Engineer: The target is the toxin RelE from Lactobacillaceae: MFDQRTAIALLGLINILENSSSLQDINALMIYNLHKLLGTKKGLYALDIGGRSSSYRLIVRPLDDNEDPTIDSENNLICFYKSIDVIRIEEVSKHYE

The starting antibody Fv, numbered sequentially along each chain, is: VH: QVQLQQSGAEVKKPGESLKISCEASGYNLKKLYIGWVRQMPGKGLEWMGIIYVYRGRTRYSPPFQGQVTITADRSITTAYLEWSSLKASDTAMYYCARANRIVDRYPFDPWGQGTLVTVSS VL: DIQMTQSPDSLAVSLGERATINCESSQTLFDSLLQLNALAWYQQKPGQPPKLLISWALLRESGVPDRFSGSGSGTSFTLTISSLQAEDVAVYYCQQFLSLPLTFGQGTRLEIK

Predicted complex (target, then binder):
Amino acid sequence: MFDQRTAIALLGLINILENSSSLQDINALMIYNLHKLLGTKKGLYALDIGGRSSSYRLIVRPLDDNEDPTIDSENNLICFYKSIDVIRIEEVSKHYE
Amino acid sequence: QVQLQQSGAEVKKPGESLKISCEASGYNLKKLYIGWVRQMPGKGLEWMGIIYVYRGRTRYSPPFQGQVTITADRSITTAYLEWSSLKASDTAMYYCARANRIVDRYPFDPWGQGTLVTVSS
Amino acid sequence: DIQMTQSPDSLAVSLGERATINCESSQTLFDSLLQLNALAWYQQKPGQPPKLLISWALLRESGVPDRFSGSGSGTSFTLTISSLQAEDVAVYYCQQFLSLPLTFGQGTRLEIK
Repeated sequence: MFDQRTAIALLGLINILENSSSLQDINALMIYNLHKLLGTKKGLYALDIGGRSSSYRLIVRPLDDNEDPTIDSENNLICFYKSIDVIRIEEVSKHYE
Repeated sequence: QVQLQQSGAEVKKPGESLKISCEASGYNLKKLYIGWVRQMPGKGLEWMGIIYVYRGRTRYSPPFQGQVTITADRSITTAYLEWSSLKASDTAMYYCARANRIVDRYPFDPWGQGTLVTVSS
Repeated sequence: DIQMTQSPDSLAVSLGERATINCESSQTLFDSLLQLNALAWYQQKPGQPPKLLISWALLRESGVPDRFSGSGSGTSFTLTISSLQAEDVAVYYCQQFLSLPLTFGQGTRLEIK
């Protein structure tokens, strides 16, 4: 269950996502720690919510212009992030490391 | 500086066609939804439908399905609301309002200034 | 469809006093994906378009005075104006944005007593 602090942090992140031009704008904001997920979550990316005290992440899926899932096939993360201006929110999850 | 500018007030007769516009500026086109809301004189707000401007994909509220047409011209970031044959009961204020694609949820901000449509014989 | 019912239909409150407007939905507005309630509050002053005050039941939008606050969850929500000002005379609407069709409450007219 979210506390108020986590809810406010999530809404702040959603607002930034709404006003960004691409995922690279988000990647430039170190506090969100945008990063690629591996294994069973291949093709998904995570953004930290509320820093270390929250331990929650926003899980997103990059989409192409046809609203289909897309991946970094060129293994060039900066160029990939610059190409992504639409994402789908998949879940809010707790860190389980 | 995000703005929605609507076309001017219209005075029409029953049976005439009409197309009103809502021009958006300051938005990323691929994140732009425009919703249309009707407010009949002295009444509350009614959601009519929404369009994803970039692809022209529309969703209508059931009472308005088949009664109006929502379209867009993405080259000028403009949404339209169109009647093929106006009725006196179409007399109302019509607002457009923006929603953002990222969360696929539709709180509306900002709203256009409104277009008053008066249909009388 | 999710029906939205506001109470009261109209309200008169003295300057500087607290105003409370309630909104009830026919179904829960809790978005399990985002774990937030998909409810908005709008203010419509005479002759003006609606203005978004509160999103996600509790988030005060930029430029909205801090005397406005939203609360509630599930099916029951409240807009509170802690110290009423003259410029707060308006009709207030709640709106669910959990699912289509989007629906508004019938509105609550707020006046100075």

Analyst: All structures and binding outcomes here come from computational prediction, not measurement.

Engineer: Does heavy-chain Y54S/R55W gain or lose predicted affinity against the starting design?

Analyst: It loses affinity. In CDR-H2, Arg55 hydrogen-bonds to the backbone of target Asp65 and Asn66, while Tyr54 grazes Asp65. The variant has no reliable pose, so I can't say what either replacement does. We keep the starting design.

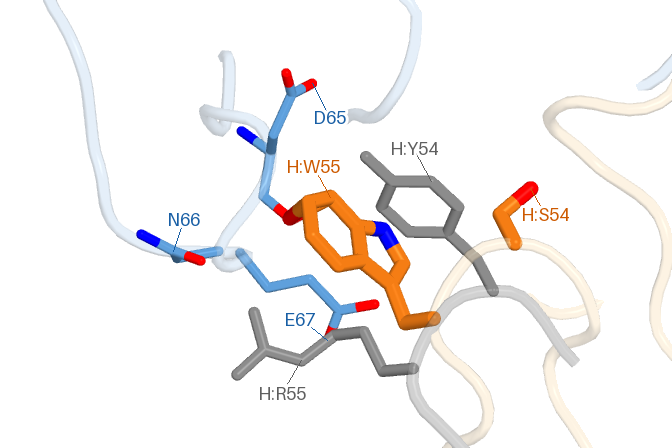
Heavy-chain Y54S/R55W beside target Asp65, Asn66 and Glu67, with old side chains gray, new ones orange and target residues blue. Only one of the repeated predictions is pictured each time, with dashes for its possible hydrogen bonds; the text counts only contacts that most of the models share.

Engineer: Is the binder improved by heavy-chain R55H with light-chain D31Y?

Analyst: It appears so in the prediction, and this becomes the current lead. His55 keeps the backbone bond to target Asp65 and rests against Glu67 instead of Asn66. Light-chain position 31 has no steady contact either way. Heavy-chain Lys31 gains a bond to target Glu18's backbone, and heavy-chain Arg98 a salt bridge to its side chain. Neither swap can take sole credit.

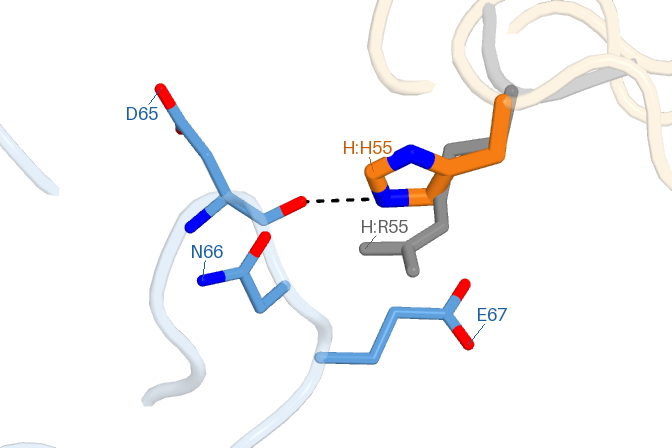
Heavy-chain R55H near target Asp65, Asn66 and Glu67.

Engineer: Would light-chain F30Q bind better or worse than the current lead?

Analyst: Worse, by prediction. Phe30 in CDR-L1 only brushes target Met1, and glutamine holds no contact. That hardly explains the drop; the ring may help shape its own loop.

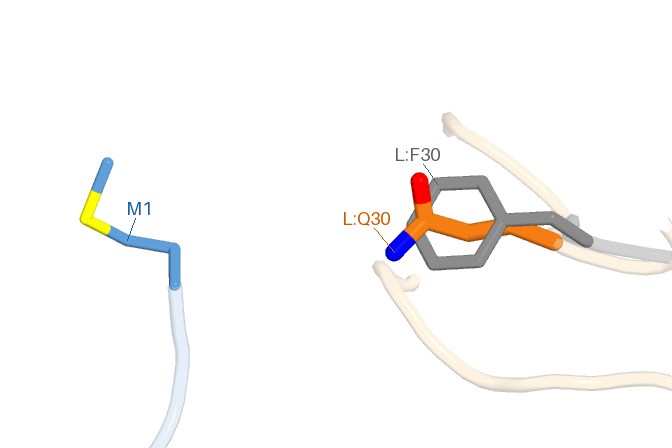
Light-chain F30Q near target Met1.

Engineer: Does heavy-chain Y52N/H55R leave predicted binding increased, decreased or unchanged?

Analyst: Decreased. Tyr52 lies against target Glu67, which the smaller asparagine scarcely reaches. Arg55 forms a salt bridge with Glu67, but heavy-chain Arg57 loses its own, and heavy-chain Asn28 loses a hydrogen bond to target Asp85. The new bridge seems merely to replace an old one.

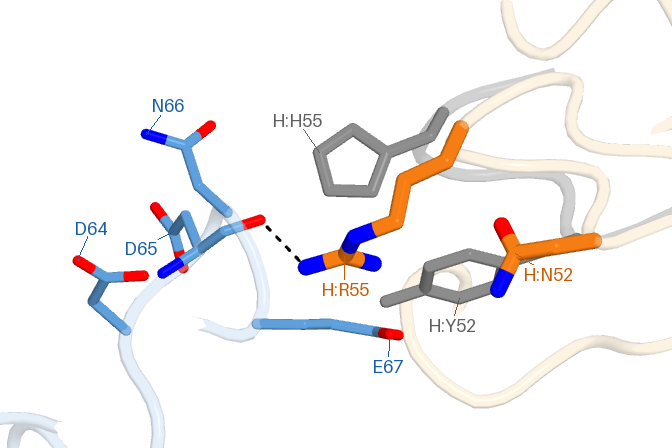
Heavy-chain Y52N/H55R beside target Asp64 through Glu67.

Engineer: Is binding better after heavy-chain Y27R/K30R/I102L with light-chain L34T, or not?

Analyst: No, it's predicted to be worse. Arg27 just grazes target Asn19, and Arg30 bridges to target Asp85 instead of Asp65. Leu102 gives up target Ile89, and Thr34 gives up target Ile14, thinning the hydrophobic contact. Heavy-chain Arg98 and Arg101 also lose their salt bridges, so the blame is hard to place.

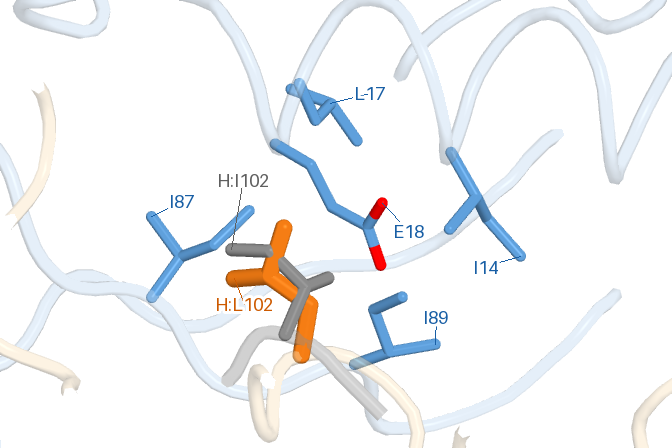
Heavy-chain I102L among target Ile14, Leu17, Glu18, Ile87 and Ile89.

Engineer: Does heavy-chain Y54I/R57H/N100L with light-chain L59W gain or lose affinity?

Analyst: Neither, in the model, so the lead stays. Ile54 drops tyrosine's hydrogen bond to target Asp65, and His57 drops arginine's bridge to Glu67. Leu100 touches target Glu18 as asparagine does. The larger Trp59 spreads from target Leu11 to Ile8 and Gly12, perhaps offsetting the polar losses.

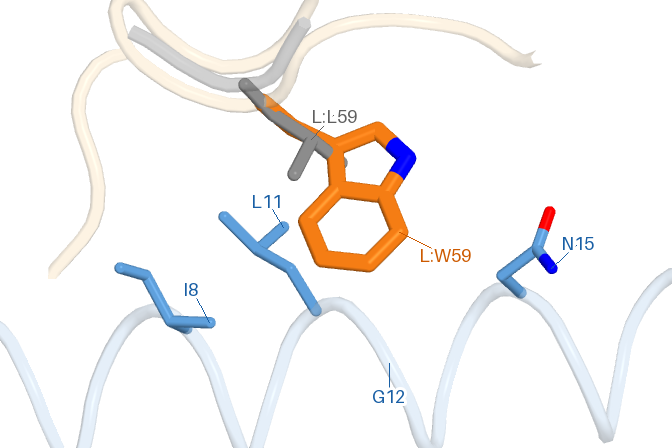
Light-chain L59W near target Ile8, Leu11, Gly12 and Asn15.

Engineer: Is the binder improved by heavy-chain H55R/I102M/V103T with light-chain L58F?

Analyst: The prediction says so, and all these swaps carry forward. Leu58 in CDR-L2 scarcely reaches target Gln4, whereas phenylalanine lies along the helix on Gln4, Ala7, Ile8 and Leu11. Arg55 adds a hydrogen bond to target Asn66. Met102 keeps target Leu17, Glu18 and Ile87 but releases Ile89, and Thr103 stays on Ile14. Covering that largely nonpolar helix face is a plausible reason, though no step isolates it.

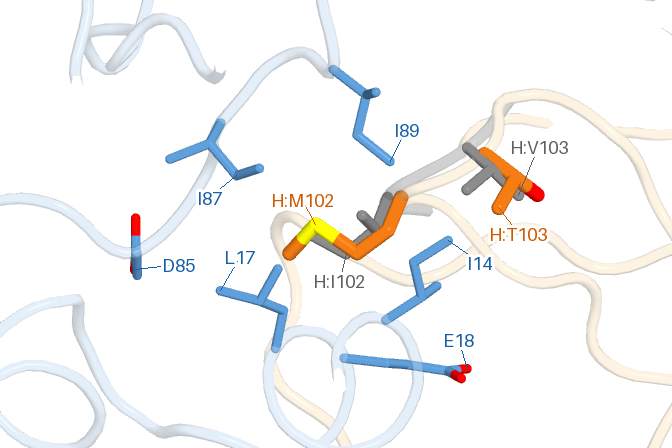
Heavy-chain I102M/V103T near target Ile14, Leu17, Glu18, Ile87 and Ile89.

Engineer: Would heavy-chain R57I/R101Q/T103S with light-chain F58K bind better or worse?

Analyst: Far worse, as modelled, with no trustworthy pose. In the lead, Arg57 and Arg101 both pair with target Glu67, Thr103 touches Ile14, and Phe58 covers the helix. Removing those charges while putting lysine against nonpolar residues probably undermines both patches.

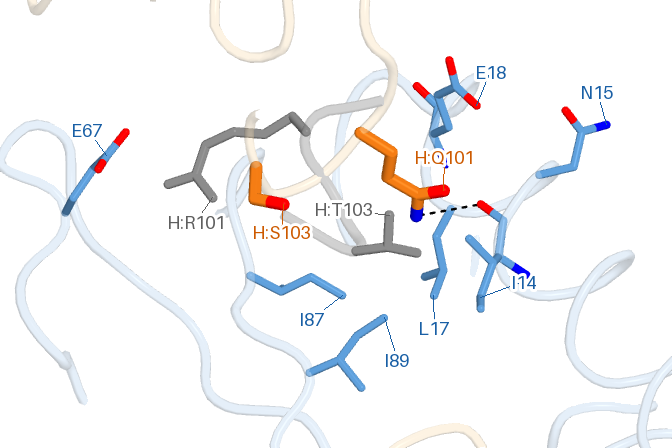
Heavy-chain R101Q/T103S near target Ile14, Glu18, Glu67 and Ile87.

Engineer: How would you classify the effect of heavy-chain P107S?

Analyst: Predicted binding increases, making this the current lead. Neither proline nor serine at this CDR-H3 position holds a target contact, but heavy-chain Lys31 gains a hydrogen bond to target Ser20. Removing proline's backbone constraint may let the loops settle differently.

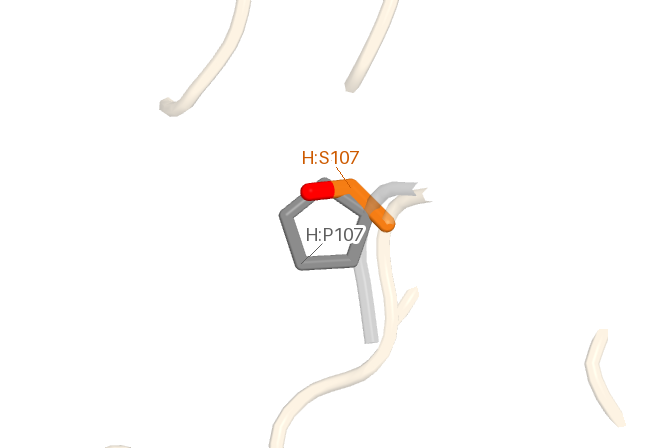
Heavy-chain P107S, with no target residue close enough to draw.

Engineer: Is binding better after heavy-chain D104R with light-chain L33K?

Analyst: No, the prediction is worse. Unlike aspartate, Arg104 reaches the target, bridging to Glu67 and touching Val86. Lys33 keeps leucine's contacts with target Ile89 and Glu90 and adds a backbone bond to Val92. But heavy-chain Lys30 loses its bridge to target Asp85, and heavy-chain Lys31 its bonds to Ser20's side chain and Asp85's backbone. Those losses may outweigh the gains.

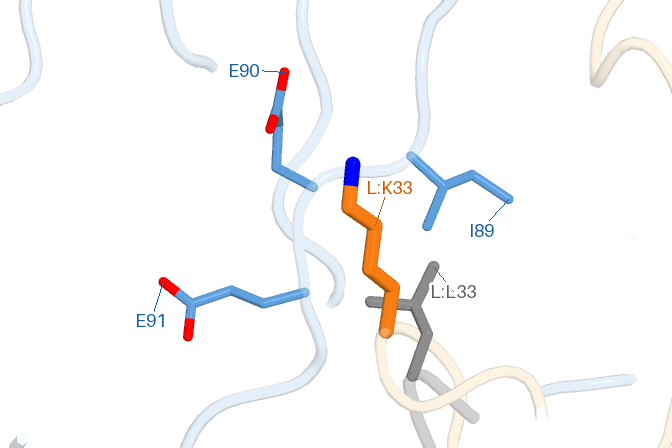
Light-chain L33K beside target Ile89, Glu90 and Glu91.

Engineer: Does heavy-chain Y27H/K30F/K31Q with light-chain L59F gain or lose affinity?

Analyst: It loses a great deal of predicted affinity, and the pose shifts. Phe30 lies on target Ser20, Ser22 and Asp85 but cannot form lysine's salt bridges to Asp65 and Asp85. Gln31 bonds to Asp85 but loses lysine's hold on target Leu17 and Ser20. Position 27 still has no steady contact, and Phe59 stays on target Leu11. Heavy-chain Arg98 and Arg101 lose their bridges too, suggesting the CDR-H1 lysines help position the antibody.

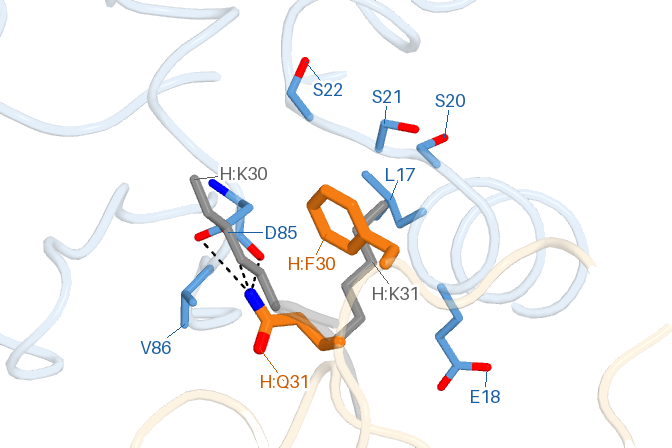
Heavy-chain K30F/K31Q near target Leu17, Ser20, Ser22 and Asp85, with the old binder laid onto the new pose.

Engineer: Is the binder improved by heavy-chain D104R alone?

Analyst: It appears not; modelled binding worsens. Here arginine, like aspartate, finds no steady partner, and heavy-chain Tyr52 comes off target Glu67. Another positive charge may disturb an already arginine-rich CDR-H3.

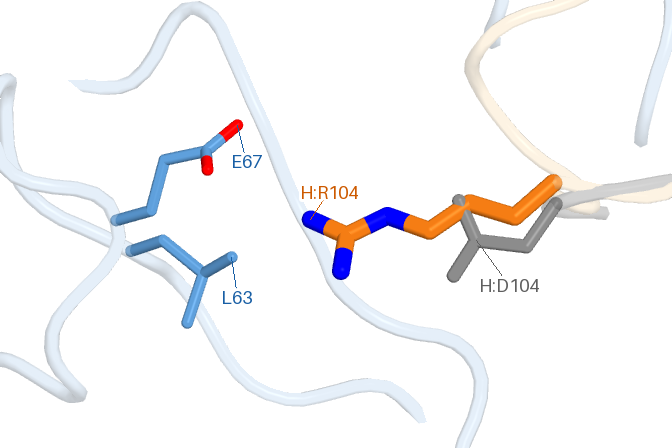
Heavy-chain D104R near target Leu63 and Glu67.

Engineer: Would heavy-chain R101Q with light-chain L36R bind better or worse?

Analyst: Far worse in the prediction, without a dependable pose. In the lead, Arg101 bridges to target Glu67 and touches Val86, while Leu36 sits on target Leu11. Glutamine lacks the charge for that bridge, and arginine is a poor partner for leucine. Either could be responsible.

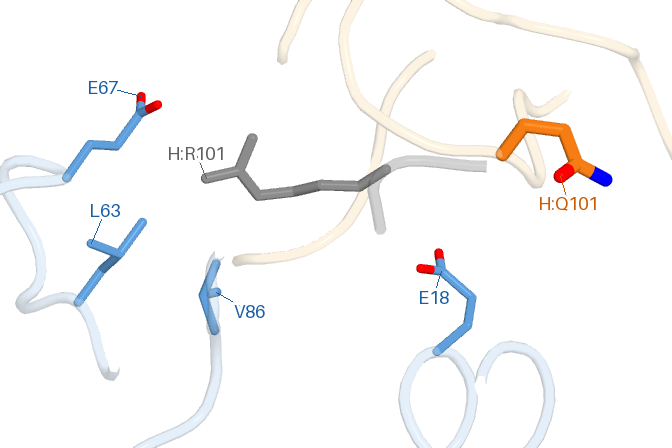
Heavy-chain R101Q near target Glu18, Leu63, Glu67 and Val86, with the variant laid onto the earlier pose.

Engineer: Is binding increased, decreased or unchanged by heavy-chain R57K/D104R?

Analyst: Decreased, by prediction. The shorter Lys57 loses the bridge to target Glu67, Arg104 takes it up, and heavy-chain Tyr52 again loses contact there. Every variant carrying D104R so far fares worse, whether or not it forms that bridge.

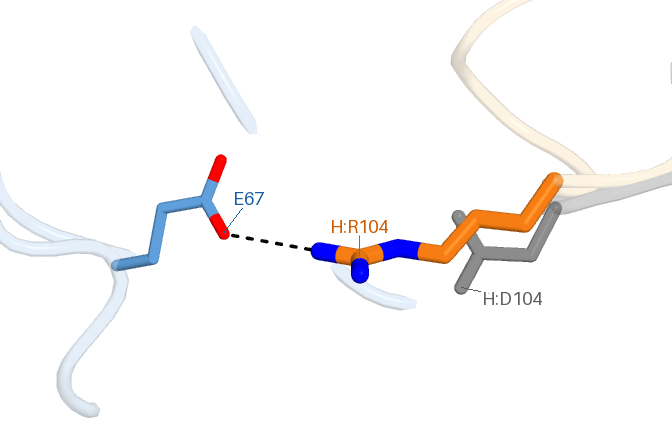
Heavy-chain D104R near target Glu67.

Engineer: Is binding better after heavy-chain R55Y?

Analyst: No, it's computed to be worse. Arginine hydrogen-bonds to target Asn66; tyrosine bonds to the backbone of Asp65 and Asn66 and lies against Asn66 and Glu67. However, heavy-chain Lys31 loses its bond to target Ser20's side chain, and heavy-chain Arg101 its backbone bond to Glu18. The bulky ring may fit locally at its neighbors' expense.

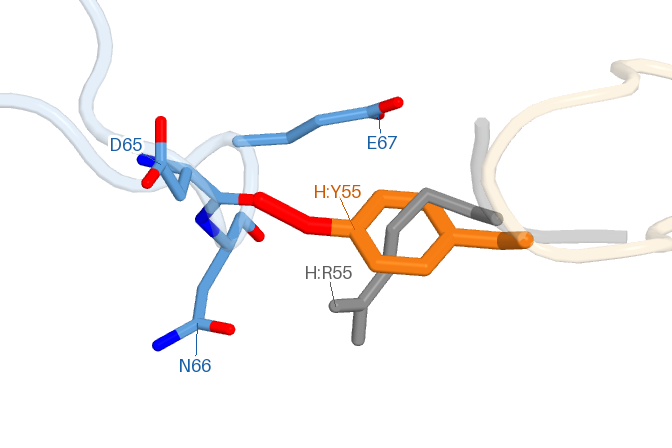
Heavy-chain R55Y beside target Asp65, Asn66 and Glu67.

Engineer: Does heavy-chain K30A with light-chain L33R/L34F/L59A gain or lose affinity?

Analyst: It suffers a large predicted loss. Ala30 forfeits the bridges to target Asp65 and Asp85, and Ala59 hardly reaches Leu11. Arg33 trades packing on target Ile89 and Glu90 for a bond to Ile89's backbone and contact with Glu91. Phe34 adds target Ile89 to Leu10 and Ile14. These additions apparently can't compensate, especially as heavy-chain Lys31 and Arg98 also lose polar contacts.

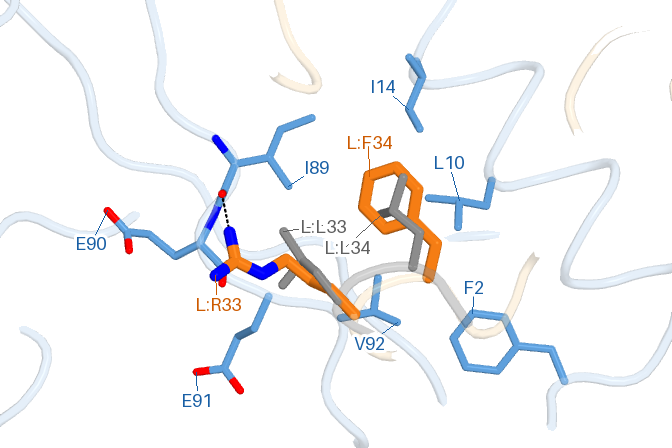
Light-chain L33R/L34F near target Leu10, Ile14, Ile89, Glu90 and Glu91.

Engineer: Is the binder improved by heavy-chain L29F with light-chain Q35I?

Analyst: Apparently not; predicted binding is far worse. Position 29 has no steady contact either way, and Ile35 touches target Phe2 as glutamine does, so the direct contacts don't explain it. Heavy-chain Lys31, Tyr52 and Arg55 each lose an interaction, perhaps because a bulkier residue 29 distorts CDR-H1.

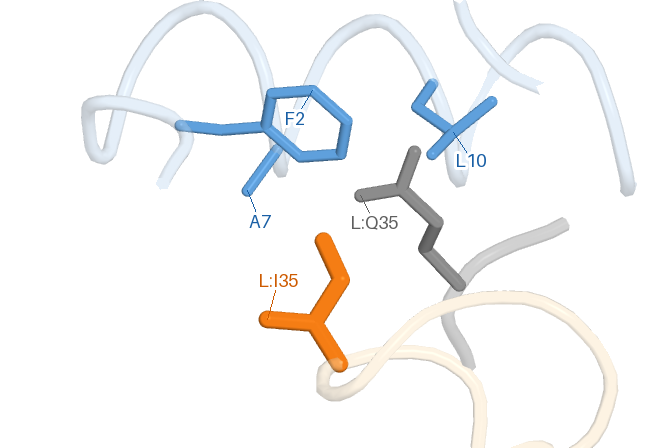
Light-chain Q35I near target Phe2, Ala7 and Leu10, with the old binder laid onto the new pose.

Engineer: Which design is best overall?

Analyst: The lead from the P107S step, carrying heavy-chain I102M/V103T/P107S and light-chain D31Y/L58F, with heavy-chain position 55 back to arginine. It is predicted to bind far better than the start, with moderate confidence in the interface.

Its sequence is: VH: QVQLQQSGAEVKKPGESLKISCEASGYNLKKLYIGWVRQMPGKGLEWMGIIYVYRGRTRYSPPFQGQVTITADRSITTAYLEWSSLKASDTAMYYCARANRMTDRYSFDPWGQGTLVTVSS VL: DIQMTQSPDSLAVSLGERATINCESSQTLFYSLLQLNALAWYQQKPGQPPKLLISWAFLRESGVPDRFSGSGSGTSFTLTISSLQAEDVAVYYCQQFLSLPLTFGQGTRLEIK

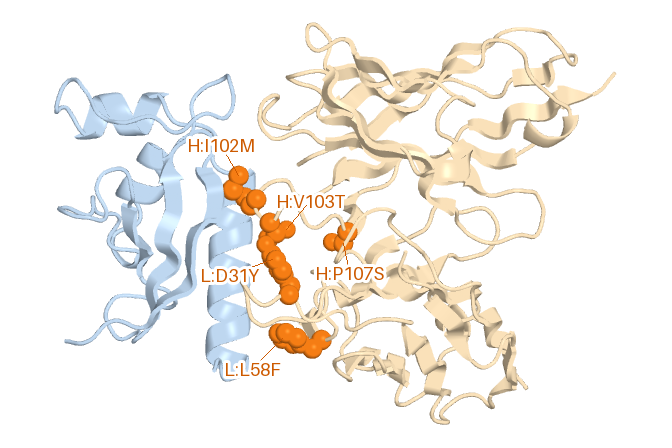
The whole final complex, with the target pale blue, the binder pale orange and side chains that differ from the start as orange spheres.

Engineer: What does this target want from a binder?

Analyst: The predictions favor positive side chains against its acidic residues: heavy-chain Lys30 at target Asp65 and Asp85, Arg57 and Arg101 at Glu67, and Arg98 at Glu18. Heavy-chain Lys31 supplies hydrogen bonds around target Ser20, with Tyr52 against Glu67 and arginine or histidine at position 55 beside the same loop.

They also favor nonpolar cover for the target's helix: light-chain Leu34 on Leu10 and Ile14, and Leu36, Trp56, Phe58 and Leu59 around Leu11. Heavy-chain Met102 spans that helix and target Ile87. Away from the interface, serine is preferred to proline at heavy-chain 107.

They disfavor heavy-chain D104R, heavy-chain R55Y and light-chain F30Q, each tested alone. Combined swaps also caution against replacing the CDR-H1 lysines or heavy-chain Arg101, or placing charges against target Leu11. A new contact is no sure gain when established ones disappear with it.